# Substitutions in a minibinder against a META domain-containing protein

The surface this binder covers on its target, a META domain-containing protein from Capnocytophaga, spans a largely hydrophobic helix near the amino terminus, a long loop mixing nonpolar and charged residues, and the helix after that loop. The 90-residue minibinder meets it with two helices. All structures and effects on binding described here are computed, and none has been tested by experiment.

Target sequence: MNKIKLTLFVLSAIFMQSCANQSTAKKEEATPQAETTTNKLPNPQLEGQWTILHIKGVKLVKNTHSIYMKVDLQKKTISGSDSCNNYTGMITTVTDSELVFSPVASTLRLCPEVEYDGAFHTALQETVSYKIEQDNLHLFNKEGEEVLTFLKKNEK

Starting binder: SLREQIEEVERELERKQRKLFRLFRKAQVATQFVEAEVRMNGPGAEESRRLRRELPPFLGRISREIMKTIREMIRLMRELDRLEEELARQ

Computed backbone of the complex, before any changes:
């Protein structure tokens, strides 16, 4: 380990505490976008339960079976577990390619050794579109980068 | 061997470094959850008031874990320096 890398991490940790004390940056007023809506129906395969495989391209080896997302297209909801907390949210947009979630409601337990719960929620909130290939669900951010990959849970 | 001991200390330092990033991410995400609740339902709503009461002690627990992790990393760095000095004398 390079000692310079460790020193930089400690300094960034102190910086993050200072930023946490600042109120949110002034929110920019969103210009009303002209809606170019597609009136296409959601892929019905989106319905059901999805187990995490990758977050931001990193394959999850252990604990992957603890993170899941259940999609309910009739209620337009998501719910599941992030390995530490349970969460629920709404689907605000869904078409054959678009998928956007509300901010989620979550319990506030601290699990210091759980590795991916924060990264999962960050990626989930960045999601704007999806693609299903066989039993894999791929979620993408607005830059077109894949942020989450899931495997369909088979239940009969 | 000294080399094996050095490598183990280095691996432990890397694990602690990853834990620090996770702890900061957890704080960021929890703050975002509470801010979203307040934005959607207003600061006077019962759930908004409850979450705003719960967030500071939650962030306090994270801060204590961060400080504990930093102290552990400092001890590991001193041990690494000691082992590297011993190796250089051989």
């Amino acid at each position: 380990m390079n000692k310079i890398k460790l020193t930089l991490f400690v300094l960034s940790a102190i910086f993050m505490q200072s930023c946490a004390n600042q109120s949110t940056a002034k929110k920019e007023e969103a210009t009303p976008q002209a809606e170019t809506t597609t009136n296409k129906l959601p892929n019905p395969q989106l319905e059901g339960q999805w187990t995490i495989l990758h977050i931001k391209g990193v394959k999850l080896v252990k604990n992957t079976h603890s993170i899941y997302m259940k999609v309910d297209l009739q209620k337009k909801t998501i719910s599941g577990s992030d390995s530490c907390n349970n969460y629920t949210g709404m689907i605000t947009t869904v078409t054959d390619s678009e998928l956007v979630f509300s901010p989620v409601a979550s319990t506030l337990r601290l699990c210091p050794e759980v590795e991916y719960d924060g990264a999962f929620h960050t990626a989930l909130q960045e999601t704007v579109s999806y693609k299903i290939e066989q039993d894999n669900l791929h979620l993408f951010n607005k830059e077109g980068e894949e942020v989450l990959t899931f495997l369909k849970k088979n239940e009969k | 061997s000294l080399r094996e001991q050095i490598e183990e200390v280095e691996r432990e330092l890397e694990r602690k470094q990853r834990k620090l990033f996770r702890l900061f991410r957890k704080a960021q995400v929890a703050t975002q959850f509470v801010e979203a609740e307040v934005r959607m339902n207003g600061p006077g709503a019962e759930e908004s008031r409850r979450l705003r009461r719960e967030l500071p002690p939650f962030l306090g627990r994270i801060s204590r874990e961060i400080m504990k992790t930093i102290r552990e990393m400092i001890r590991l760095m001193r041990e690494l320096d000691r082992l590297e000095e011993e190796l250089a004398r051989q």

Each trial makes substitutions in the current lead, the best binder so far, beginning with this one.

## 1. A30I+E35S

What does A30I+E35S do to the starting binder?

Predicted affinity falls sharply. On binder helix 1, Ala30 only grazes target Leu108, and Glu35 has no lasting contact. The variant cannot be placed reliably on the target. A larger isoleucine may crowd the loop, but the two effects cannot be separated. The starting binder remains the lead.

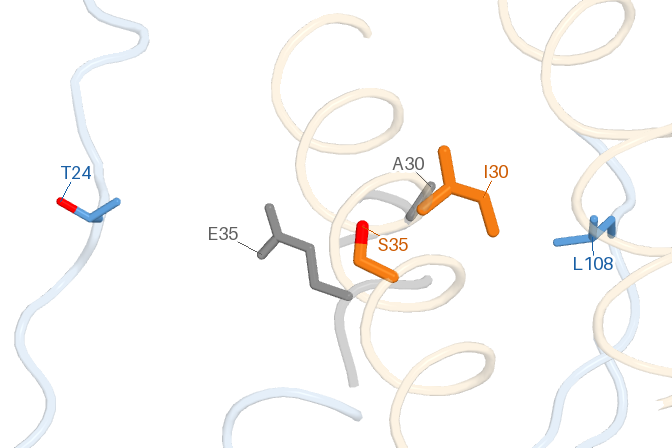
A30I+E35S near target Thr24 and Leu108, with old side chains gray, new ones orange and target residues blue. In every panel, a dashed line is a polar contact in that particular model; the text goes by what most predictions agree on, which may be fewer bonds.

## 2. F33M+D81R

How does F33M+D81R compare with the current lead?

Predicted affinity is about the same, so neither substitution is kept. Binder Phe33 lies against target Val104, Ser106 and His121, whereas methionine meets Leu108 and Leu110 in a shifted pose. On helix 2, replacing Asp81 removes a salt bridge to target Lys3. Salt bridges to target Glu113 also disappear, but new loop contacts may compensate.

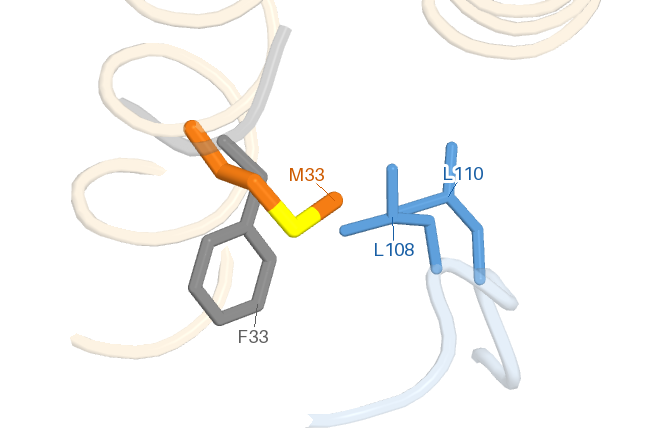
F33M beside target Leu108 and Leu110, with the old binder overlaid on the new pose.

## 3. E14I+F24M

What follows from E14I+F24M, both on helix 1?

Little change in affinity is expected, and the lead stands. Binder position 14 loses only a faint touch on target Met1. The pose shifts, and position 24 trades target Ala13 for Phe15 while keeping Met16, suggesting that this nonpolar patch accepts more than one hydrophobic shape.

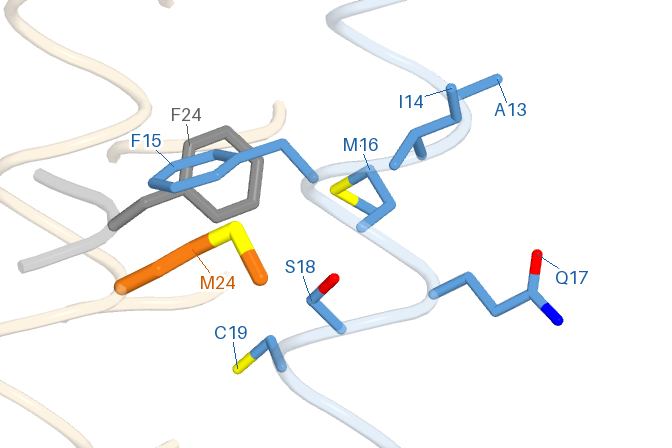
F24M with target residues Ala13 through Cys19.

## 4. K26N+E65W

How does the binder respond to K26N+E65W?

The pair is expected to reduce affinity greatly and is dropped. Binder Lys26 hydrogen-bonds to the backbone of target Cys111 and Val114 and forms a salt bridge with Asp117. Both it and binder Glu65 rest against target Pro112. No dependable pose emerges. Asparagine lacks lysine's reach and charge, though the bulky tryptophan could also contribute.

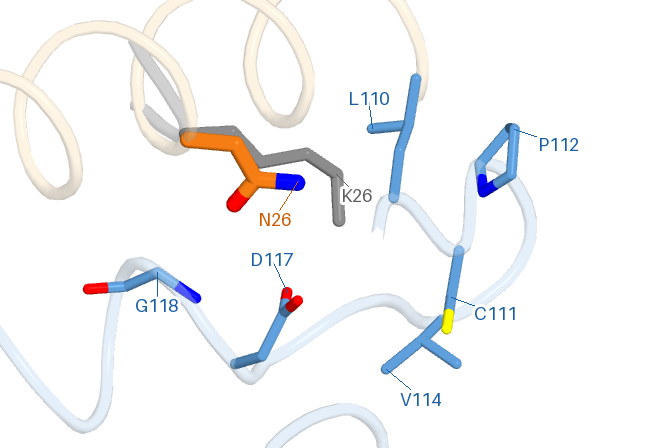
K26N among target Cys111, Pro112, Val114 and Asp117.

## 5. Q17D+K26H

What happens with Q17D+K26H?

Predicted affinity falls steeply, leaving the lead unchanged. Binder Gln17 normally lies against target Phe9, but the variant's contacts are uncertain. Histidine, shorter than lysine and mostly neutral, probably cannot reproduce the bonds of binder Lys26, while aspartate puts a charge beside a nonpolar ring.

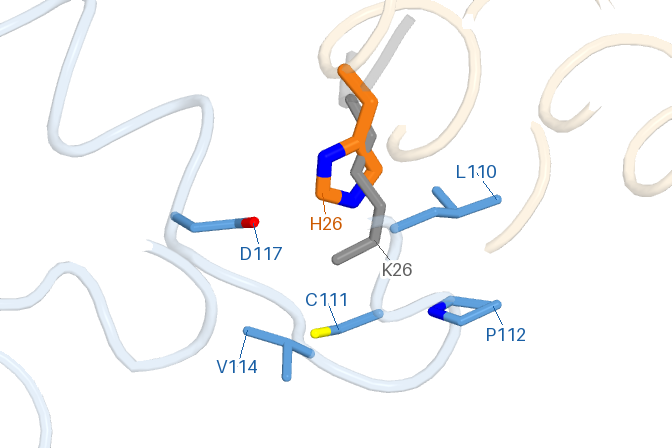
K26H near target Cys111, Val114 and Asp117.

## 6. F21M+D81E

Does F21M+D81E alter predicted affinity?

It stays roughly level, and the pair is not adopted. As the pose shifts, binder position 21 moves from target Phe9 to Ala13 and Met16, and binder Met73 picks up Phe9. Position 81 loses its salt bridge to target Lys3, while binder Glu10 gains one to Lys5. These exchanges may cancel out.

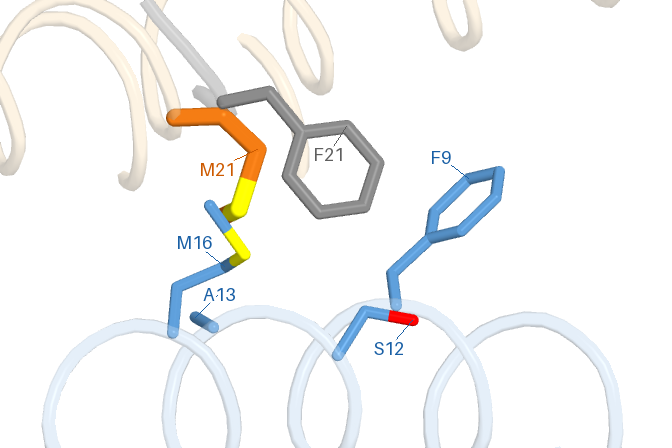
F21M alongside target Phe9, Ser12, Ala13 and Met16.

## 7. K26L+E35Y

What is the effect of K26L+E35Y?

A large fall in affinity is predicted, so the lead is retained. The model finds no trustworthy placement. Leucine's side chain can supply neither the hydrogen bonds nor the salt bridge of binder Lys26. Since binder Glu35 has no stable partner, losing the lysine is the likelier cause.

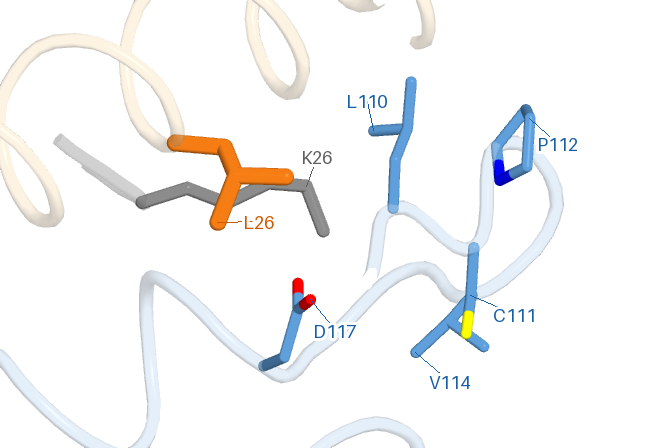
K26L with target Cys111, Pro112, Val114 and Asp117.

## 8. R22E

What does the charge reversal R22E do?

It is expected to reduce affinity and is not kept. Binder Arg22 hydrogen-bonds to the backbone of target Pro112, pairs with Glu113 and lies against Glu115. The new pose is uncertain, but these acidic neighbors would plausibly repel a glutamate.

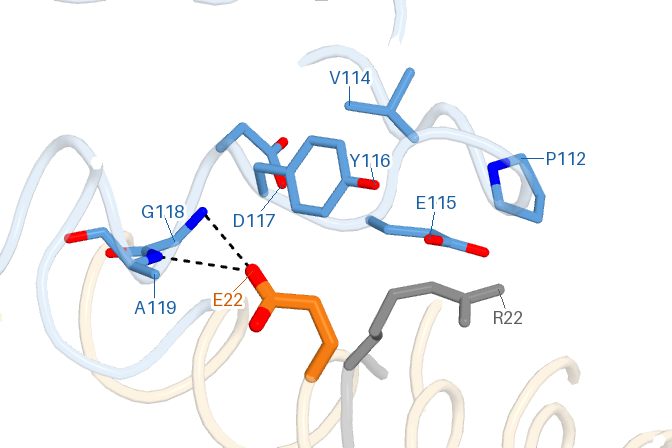
R22E near target Pro112, Glu115 and Asp117.

## 9. V34A+F58N

How does V34A+F58N fare?

Predicted affinity falls far below that of the lead, which stays. Phe58, on binder helix 2, covers target Leu108, Arg109 and Leu110, while binder Val34 just brushes Leu108. The variant has no reliable pose. Both substitutions remove nonpolar surface, with the ring probably the greater loss.

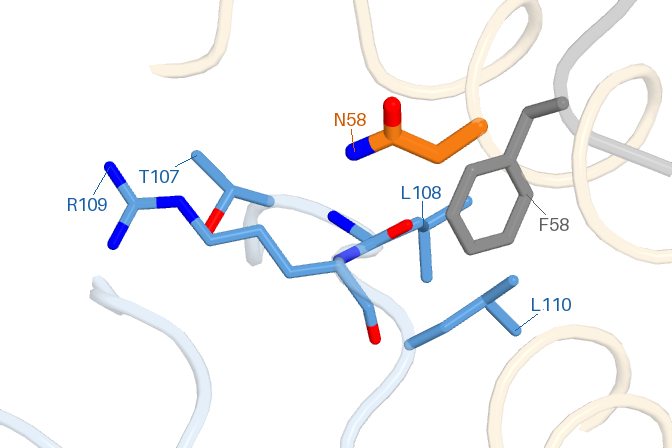
F58N beside target residues Thr107 through Leu110.

## 10. R22G+M77I

Where does R22G+M77I leave the binder?

This pair is expected to reduce affinity severely and is discarded. Glycine removes the arginine side chain that engages the target's acidic loop and may destabilize binder helix 1. Isoleucine could also disturb the contact of binder position 77 with target Leu6. Without a dependable pose, both explanations remain tentative.

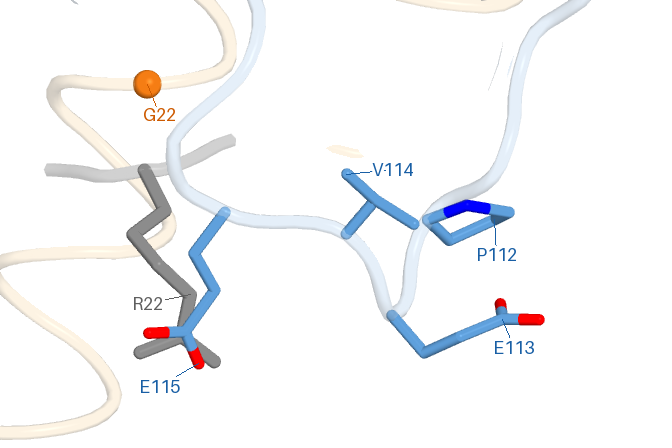
R22G with target residues Pro112 through Glu115.

## 11. L13Y+E84Q

What comes of L13Y+E84Q?

Predicted affinity hardly moves, and the lead holds. Binder Leu13 rests on target Leu6, whereas tyrosine only skims Thr7. Binder position 84 loses a marginal contact with target Lys3. These contacts appear to contribute little.

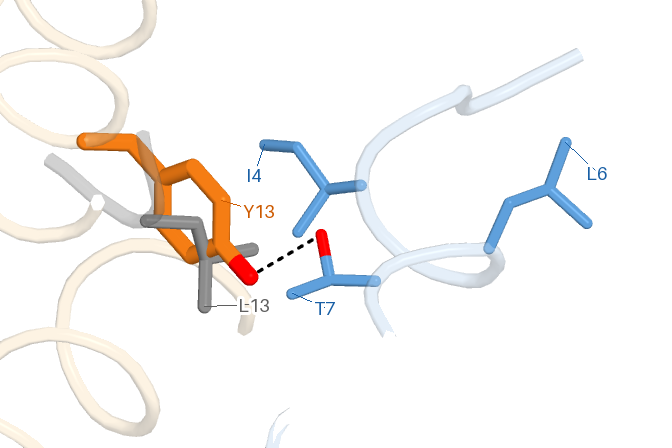
L13Y near target Ile4, Leu6 and Thr7.

## 12. E54D

How does shortening a side chain with E54D affect the binder?

Affinity is expected to stay much the same, so the lead keeps Glu54. Both acids on helix 2 barely reach target Leu108, which may explain why length makes little difference.

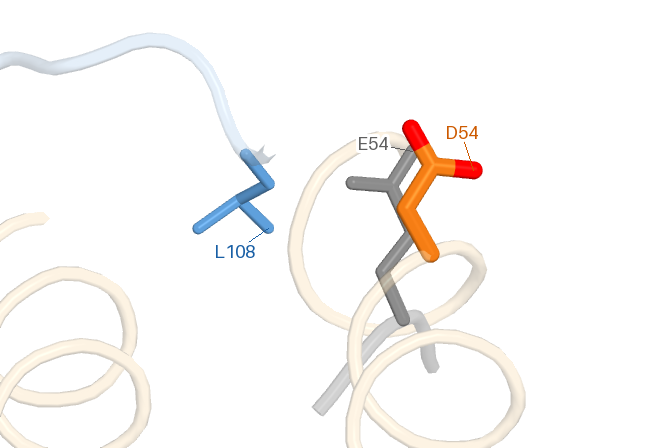
E54D beside target Leu108.

## 13. R25E+M77E

What do the two glutamates of R25E+M77E bring?

Predicted affinity rises, and this variant becomes the current lead. Like the arginine, binder Glu25 lies against target Gly118 and Ala119, but it adds hydrogen bonds to the Ala119 backbone and to Thr122. These may outweigh the losses: binder position 77 leaves target Leu6, binder Arg22 loses its salt bridge to Glu113, and binder Lys26 no longer rests on Pro112. Neither substitution is tested alone.

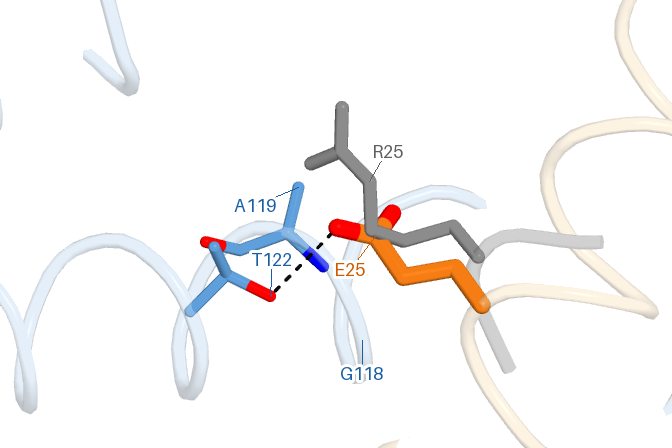
R25E with target Gly118, Ala119 and Thr122.

## 14. E25H+F33H

What do the two histidines of E25H+F33H bring?

They are expected to reduce affinity and are not carried forward. Binder His25 still bonds to target Thr122 but loses Ala119, while His33 keeps the phenylalanine's partners. The lost backbone bond may matter, as may repulsion from binder Glu65 now lying near target Glu113.

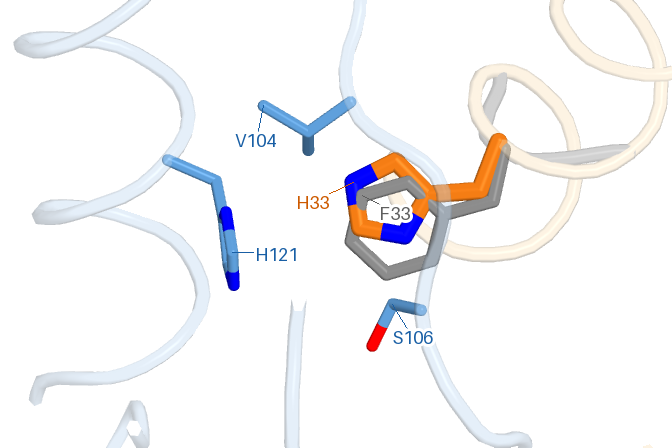
F33H among target Val104, Ser106 and His121, with the old binder overlaid on the new pose.

## 15. I62V

What results from trimming a helix 2 side chain with I62V?

The substitution is expected to enhance affinity and joins the lead. Valine contacts target Leu110 just as isoleucine does, and binder Ser63 gains a hydrogen bond to target Gln17. The smaller side chain may let the helix settle better, though its own contacts do not explain the gain.

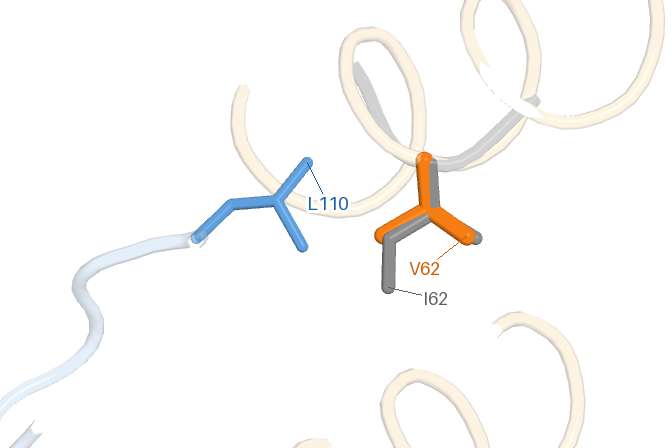
I62V against target Leu110, with the old binder overlaid on the new pose.

## 16. F24I+D81Q

How does F24I+D81Q measure against the current lead?

Predicted affinity is essentially unchanged, so the lead stays. In a shifted pose, binder position 24 exchanges target Ala13 and Met16 for Ile14. The salt bridge to target Lys3 and other contacts along that helix disappear, perhaps offset by new ones with target Pro103 and Leu108.

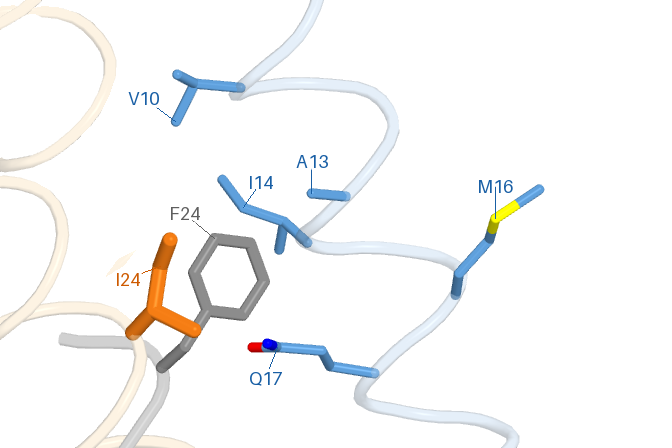
F24I near target Ala13, Ile14 and Met16.

## 17. F33Q+E35Q

What happens when helix 1 receives F33Q+E35Q?

Predicted affinity rises, and both substitutions enter the lead. Binder Gln33 keeps contact with target Val104 and hydrogen-bonds to Ser106 and His121, polar residues that phenylalanine merely lies against. Binder Arg61 also bonds to the target Leu108 backbone, although binder Glu65 nears the like-charged Glu113. The new bonds plausibly explain the gain, but Gln35, despite having no stable contact, may contribute.

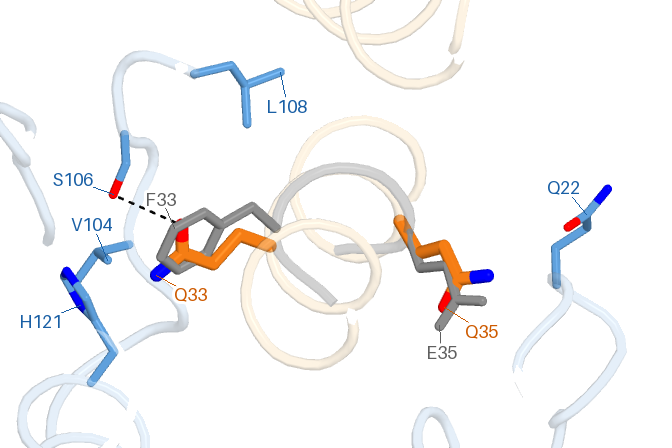
F33Q+E35Q with target Val104, Ser106, Leu108 and His121.

## 18. Q17E+L55M

How does Q17E+L55M fare?

Predicted affinity falls sharply, and the pair is rejected. The binder takes a different pose, in which position 17 loses target Phe9 and position 55 loses its light touch on target Leu108. A charge beside the hydrophobic helix may be unfavorable, consistent with Q17D, though neither acid is tested alone.

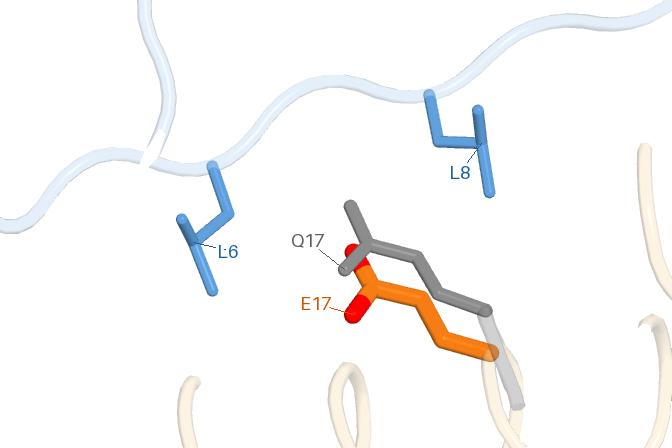
Q17E near target Leu6 and Leu8, with the old binder overlaid on the new pose.

## What this target wants from a binder

The best design is the lead from trial 17, carrying R25E+F33Q+E35Q+I62V+M77E. Its interface is modeled with confidence, and its predicted affinity is far above that of the start.

Final binder: SLREQIEEVERELERKQRKLFRLFEKAQVATQQVQAEVRMNGPGAEESRRLRRELPPFLGRVSREIMKTIREMIRLERELDRLEEELARQ

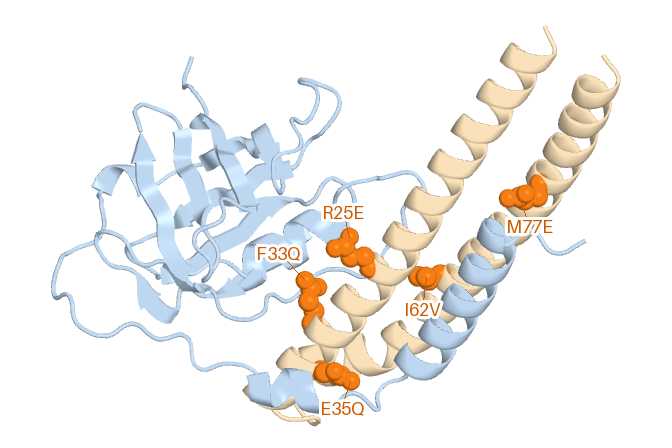
The final complex, with the target pale blue, the binder pale orange and side chains that differ from the start as orange spheres.

The predictions favor long, positive side chains at binder positions 22 and 26, facing the target's acidic stretch from Glu113 to Asp117. They also favor hydrogen-bonding partners: glutamate at 25 for target Thr122, and glutamine at 33 for target Ser106 and His121. Nonpolar binder residues suit the patch around target Leu108 and Leu110, with phenylalanine at 58 and the compact valine at 62.

Binder positions 21 and 24 appear to tolerate other hydrophobic side chains, and the salt bridge from 81 seems dispensable. Although most of the evidence comes from paired substitutions, the predictions argue against replacing binder Lys26 or Arg22, adding bulk at 30, making 58 small and polar, or placing an acid at 17.